The target was a DUF2384 domain-containing protein from a Gammaproteobacteria bacterium.

Target sequence: MVFEITDDTSDPRRLTQSVLQVIDLLDMYQAELARVLCLQCGDIGELVSAQRCLVTDTRAWEQAQLFVRFYRLLYDRMSSDGVAMRHWLRVENAALGGVPHLMIVDENRLADVVSYLERTE

Starting binder sequence: SPSLEEQIQAFLRTLERLAALAYRAMVEANGGGSEEVREEIARIVKAKKDRLAREKVAYMRRNA

Structure prediction before any mutation:
Amino acid sequence: MVFEITDDTSDPRRLTQSVLQVIDLLDMYQAELARVLCLQCGDIGELVSAQRCLVTDTRAWEQAQLFVRFYRLLYDRMSSDGVAMRHWLRVENAALGGVPHLMIVDENRLADVVSYLERTE
Amino acid sequence: SPSLEEQIQAFLRTLERLAALAYRAMVEANGGGSEEVREEIARIVKAKKDRLAREKVAYMRRNA
Repeated sequence: MVFEITDDTSDPRRLTQSVLQVIDLLDMYQAELARVLCLQCGDIGELVSAQRCLVTDTRAWEQAQLFVRFYRLLYDRMSSDGVAMRHWLRVENAALGGVPHLMIVDENRLADVVSYLERTE
Repeated sequence: SPSLEEQIQAFLRTLERLAALAYRAMVEANGGGSEEVREEIARIVKAKKDRLAREKVAYMRRNA
């Protein structure tokens, strides 16, 4: 795998790097990632500056794992097409019941989006 | 069923909703921010919205 975003999510450094790379690839803001991970914006700054990593067995850790899984599911579904992935994220999806980006960032429904992608493969 | 142009317009309306969310999230992250900070955030959000709009409209027309 040439991609930095791998299935090895047990390593705090790799998981931290992975979620930061996912938002860059999906054209999302760090402030939005803080909402996804249920973190304060200062906490995201520390992750970005490599002052610390995500901590295992926290809410943020669980959300980060789901977020990487979301990306991997979408990546496979869209055949690695970055434009298609960014489009899917931002289009009303009647079967899912909303706009995935809003569901993930503003509605705390990341798990629902992941479950949808798992069921509709 | 909606035409390609109707689908594009619906997508653009959704981008406005997402830009509003992004603006709010970034302002909150700056503790409300000064007027200068809020104006800069608005410019950043608008620039990304416009880029996403151009990218997606081109994609939708190619794949229509």

All structures and binding effects described here are computed predictions, and none were measured.

The first variant was A25->K, in the binder's first helix, where alanine rested against the target's R35. The prediction flagged it as a possible affinity gain. Lysine kept the R35 contact despite their shared positive charge, reached the target's V105 and formed a salt bridge with its D106. The binder's R17 also picked up a contact with target L102. Lysine probably suited the spot because its long stem could lie against valine while its tip met aspartate. This variant became the running best.

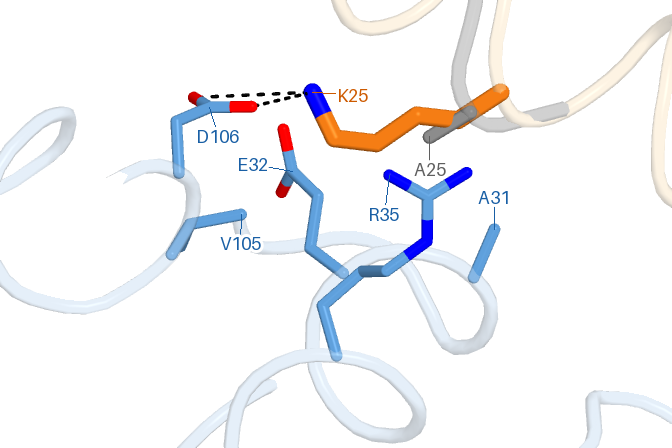
A25->K near the target's R35, V105 and D106, with the old side chain in gray, the new one in orange and target residues in blue. Dashes in these pictures mark polar contacts in a single prediction; only those that persist from model to model count as bonds in the text.

I44->D changed a residue in the second helix that only grazed the target's Y29. The variant's predicted binding underperformed the running best. Aspartate grazed Y29 too, so the contacts did not explain the drop. It is poorer at forming helices than isoleucine, which may have mattered. I44 stayed.

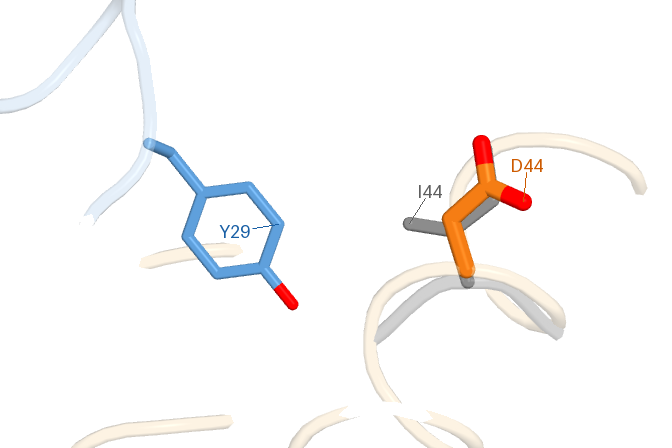
I44->D beside the target's Y29.

L52->H replaced a second-helix leucine that lay against the target's D27, R86 and R90. The mutation was predicted to weaken binding greatly, and the variant had no reliable placement on the target. Although those neighbors are charged, arginine stems offer a greasy surface, which leucine probably fitted better than a flat, polar ring could.

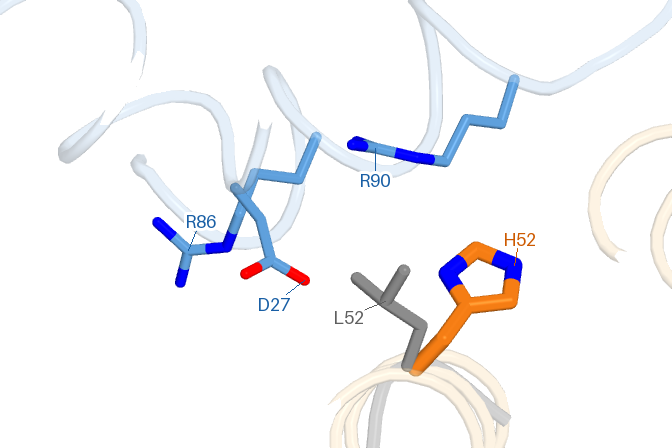
L52->H among the target's D27, R86 and R90.

E55->L came one turn further along. Glutamate there touched the target's V83 and made a salt bridge with R86, while sitting near the similarly charged D27. So, versus the running best, the variant was predicted to bind much more weakly. Its position on the target was uncertain. Leucine could in principle suit V83 and remove the repulsion from D27, but losing the charge pair with R86 probably cost more.

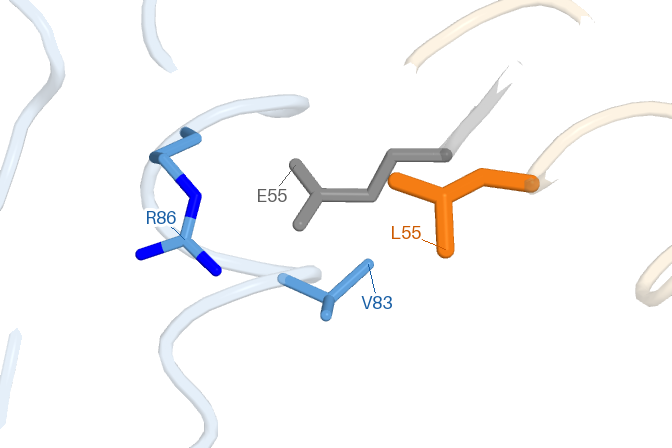
E55->L laid onto the earlier design's pose, with the target's V83 and R86.

L52->A shortened the leucine that met the target's D27, R86 and R90. Introduced into the running best, it produced a large predicted loss in binding, and no dependable complex emerged. Alanine is nonpolar and comfortable in a helix, so the likely problem was empty space. Together with the histidine result, this suggested a need for both leucine's bulk and its nonpolar character.

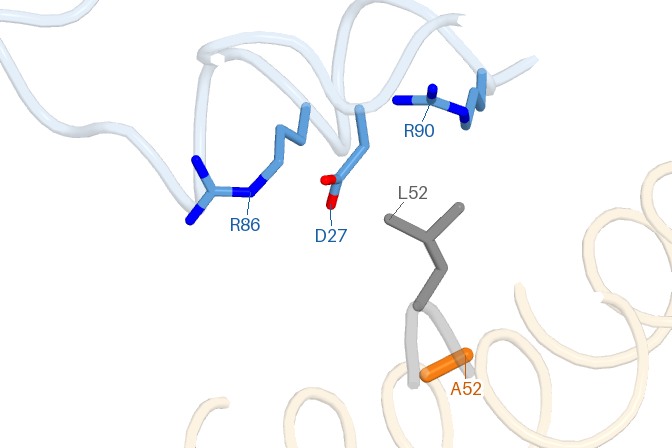
L52->A laid onto the earlier design's pose, with the target's D27, R86 and R90.

K48->V altered a second-helix lysine that leaned on the target's loop residues D27 and Y29. For this variant, the modelled interface bound far worse, and there was no trustworthy arrangement to inspect. Valine is short, branched and uncharged, so it probably could neither cover the tyrosine as lysine's stem did nor complement the aspartate. K48 was kept.

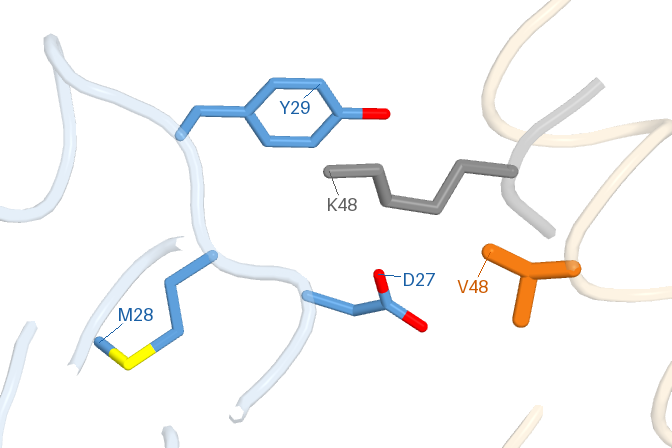
K48->V laid onto the earlier design's pose, with the target's D27, M28 and Y29.

E55->Q swapped the glutamate that touched target V83 and paired with R86 for its neutral look-alike. The prediction flagged a possible large affinity loss. Glutamine merely brushed the target's V83, R86 and H87, the salt bridge was gone, and the binder's R17 lost touch with target L102. Since size and shape hardly changed, this was good evidence that the negative charge itself mattered.

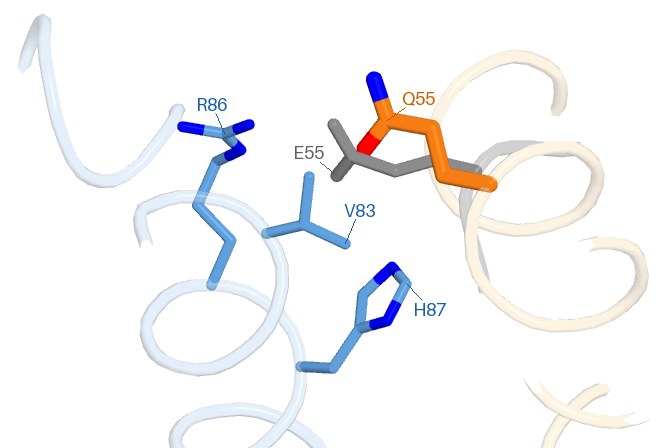
E55->Q near the target's V83, R86 and H87.

R17->L replaced a first-helix arginine whose contact in the running best was the target's L102. The variant's computed binding fell far short of the running best, and its docking was unresolved. Leucine against leucine sounds reasonable, and one lost contact hardly explained so large a drop. Arginine's reach or charge may have counted, as it had formed a salt bridge with target E92 in the starting design.

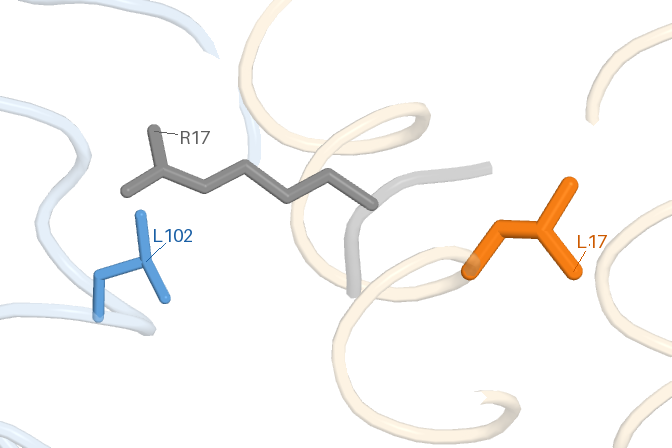
R17->L laid onto the earlier design's pose, with the target's L102.

K25->E reversed the charge of the lysine that touched the target's R35 and V105 and paired with D106. This was predicted to weaken binding. Glutamate made its own salt bridge with R35, but it lost V105 and sat near the target's acidic E32 and D106. The binder's E28 also lost its salt bridge with R35, although binder Y59 gained a contact with target H87. The new acid seemed to take over an existing pairing while adding repulsion, and lysine stayed.

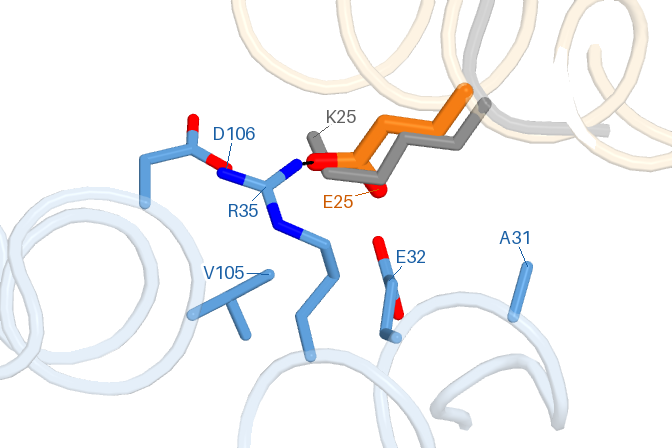
K25->E among the target's E32, R35, V105 and D106.

L18->F enlarged a first-helix leucine nestled against the target's R90, H101 and L102. Compared with the running best, the variant was expected to bind much more weakly, and it could not be placed with confidence. Both side chains are hydrophobic, so shape was the likelier problem. A rigid ring may not have fitted a space bounded by three target residues.

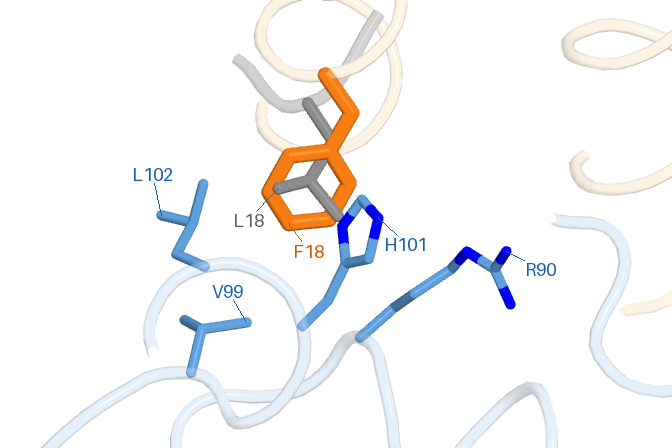
L18->F laid among the target's R90, V99, H101 and L102.

Y59->H changed a tyrosine near the end of the second helix that rested on the target's V83. In the running best, this mutation produced a large loss in predicted binding. Histidine found no consistent partner, the binder shifted on the target, and binder R17 came away from target L102. The larger, less polar tyrosine ring had probably helped hold this end of the helix in place.

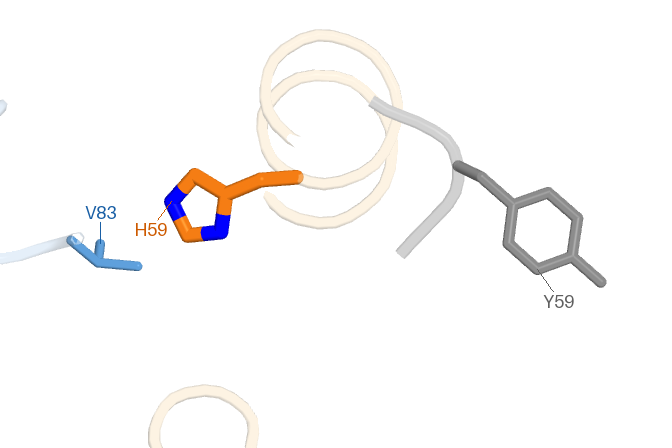
Y59->H near the target's V83, with the old binder laid onto the new pose.

E55->I put a branched hydrophobic residue in place of the glutamate that contacted target V83 and R86. The resulting interface was computed to bind far worse, with no convincing position for the binder. Isoleucine's lower helix preference could have contributed, but helix-friendly leucine had fared badly too. The missing charge was the simpler explanation.

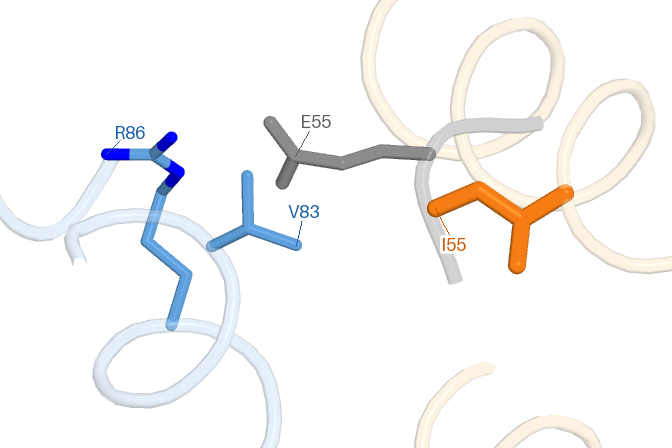
E55->I laid onto the earlier design's pose, with the target's V83 and R86.

R17->V put a short side chain where arginine had reached the target's L102. It was flagged in the prediction as a possible large affinity loss, and the complex was again poorly defined. Valine and leucine both lack arginine's length and charge, so these variants could not show which property mattered. R17 remained.

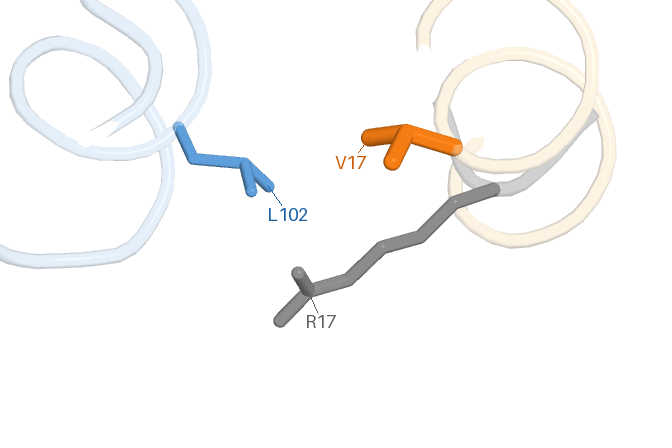
R17->V laid onto the earlier design's pose, with the target's L102.

K25->R kept the positive charge at the position touching the target's R35, V105 and D106. This variant's modelled binding underperformed the running best. Arginine retained the R35 contact and the D106 salt bridge but missed V105. Elsewhere, binder E28 lost its salt bridge with R35, and target H87 traded a contact with binder F11 for one with Y59. Both replacements for lysine had thus given up V105 and the E28 pairing, suggesting that its slim shape mattered along with its charge.

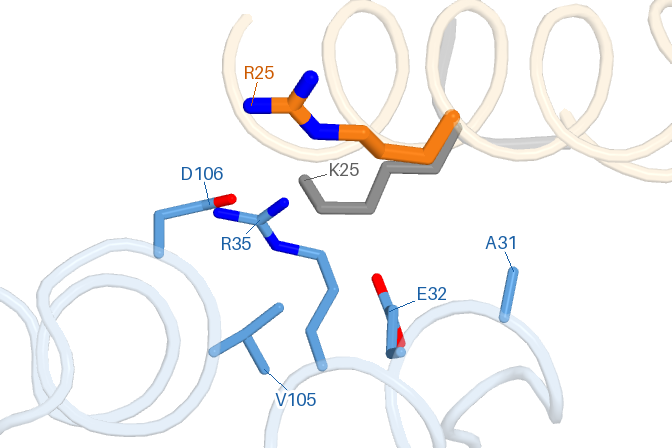
K25->R among the target's E32, R35, V105 and D106.

E55->A trimmed away the side chain that lay on target V83 and paired with R86. It was predicted to weaken binding sharply and gave no credible docked structure. Alanine was unlikely to clash or disturb the helix, so the loss pointed to something glutamate supplied. Small, polar and hydrophobic neutral substitutes had now all fared badly, consistent with a need for the R86 salt bridge.

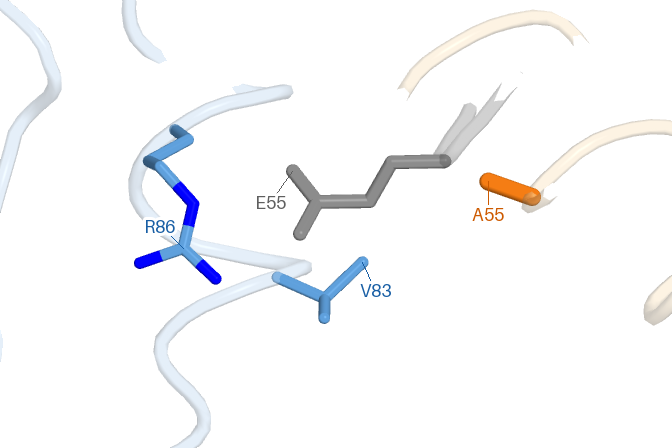
E55->A laid onto the earlier design's pose, with the target's V83 and R86.

K48->L offered a nonpolar side chain, longer than valine, in place of the lysine against the target's D27 and Y29. Set against the running best, the variant was predicted to bind much more weakly, and where it sat was unclear. Extra hydrophobic bulk apparently did not make up for lysine's reach or its positive charge near D27.

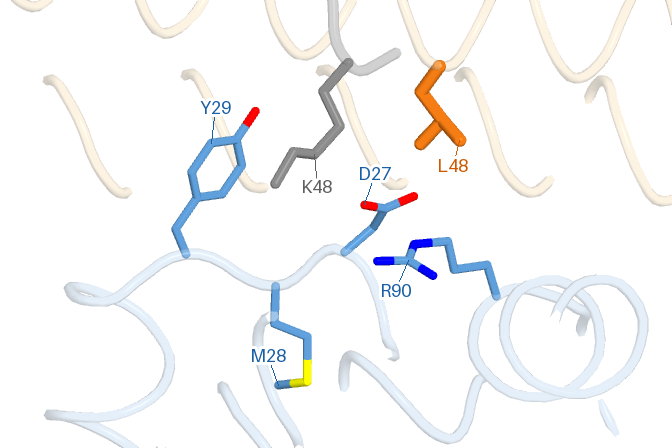
K48->L laid onto the earlier design's pose, with the target's D27, M28, Y29 and R90.

M26->F replaced a first-helix methionine that touched the target's Y29. Introduced into the running best, it caused a large computed loss in binding. Phenylalanine still met Y29, binder L21 gained a contact with target L102, and binder K48 formed a salt bridge with target D27. However, the binder's R17, A22 and K25 lost their contacts with the target's L102, Y29 and V105, respectively. The stiff ring probably nudged the helix out of a fit that flexible methionine had allowed.

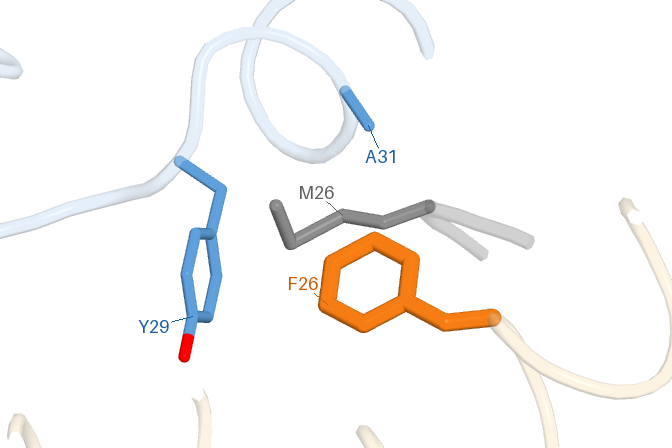
M26->F beside the target's Y29 and A31.

F11->S removed a large ring early in the first helix that lay against the target's H87, R90 and V91. For this variant, the interface was predicted to bind better. Serine hardly touched those residues, but the second helix gained contacts: K48 formed a salt bridge with target D27, and Y59 and M60 both met target H87. Phenylalanine may have been crowding the H87 region and keeping that helix from settling. This variant, which retained A25->K, became the running best.

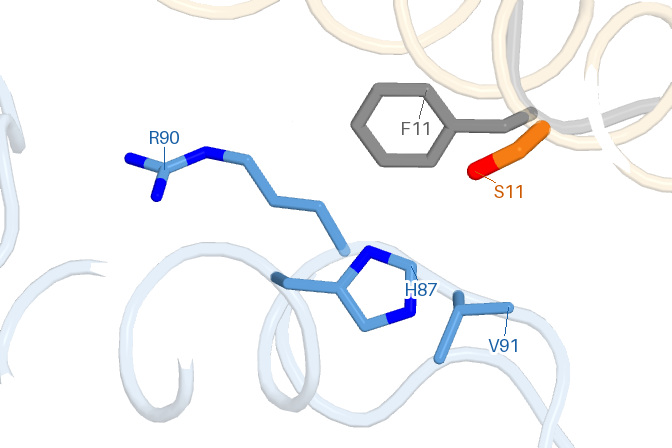
F11->S near the target's H87, R90 and V91.

A22->T added a little bulk to a first-helix alanine that sat against the target's Y29. The prediction flagged a possible large affinity loss, and no well-supported complex was obtained. Threonine branches close to the backbone, carries a hydroxyl and is less favorable in helices, any of which could have spoiled a close approach to the tyrosine. A22 stayed.

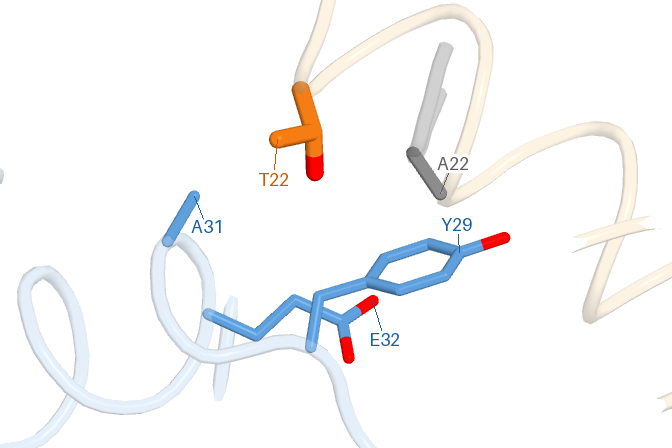
A22->T near the target's Y29, A31 and E32.

The best design overall was A25->K + F11->S. It had a confidently modelled interface and was predicted to bind far better than the starting design.

Final binder sequence: SPSLEEQIQASLRTLERLAALAYRKMVEANGGGSEEVREEIARIVKAKKDRLAREKVAYMRRNA

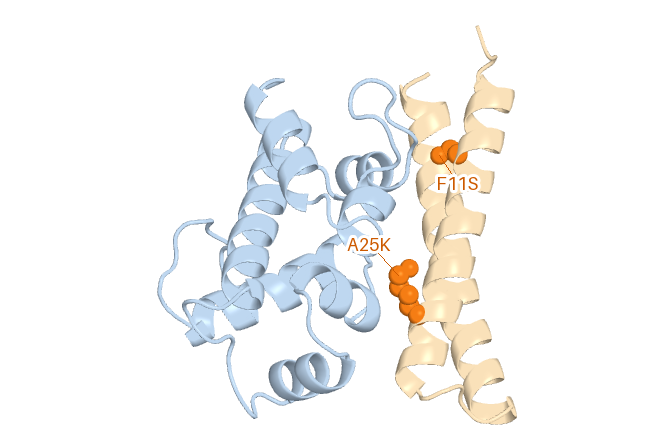
The final complex, with the target in pale blue, the binder in pale orange and the side chains that differ from the start as orange spheres.

For this target, the predictions favored closely fitted nonpolar residues supported by a few well-placed charges. On the binder's first helix, that meant leucine at 18 against the target's R90, H101 and L102, with small alanine at 22 and flexible methionine at 26 against its Y29. Lysine was preferred at 25, where it reached target V105 and D106 while leaving binder E28 paired with target R35. Serine did better than phenylalanine at 11. Arginine beat leucine and valine at 17, though it had no steady target contact in the final design.

On the second helix, the predictions favored lysine at 48 for the target's D27 and Y29, leucine at 52 against its D27, R86 and R90, glutamate at 55 to pair with its R86, and tyrosine at 59 over its V83, A84 and H87. They argued against neutralizing binder positions 17, 48 or 55, adding bulk at 18, 22 or 26, putting histidine at 52 or 59, shrinking 52, and placing an acid at 25 or 44.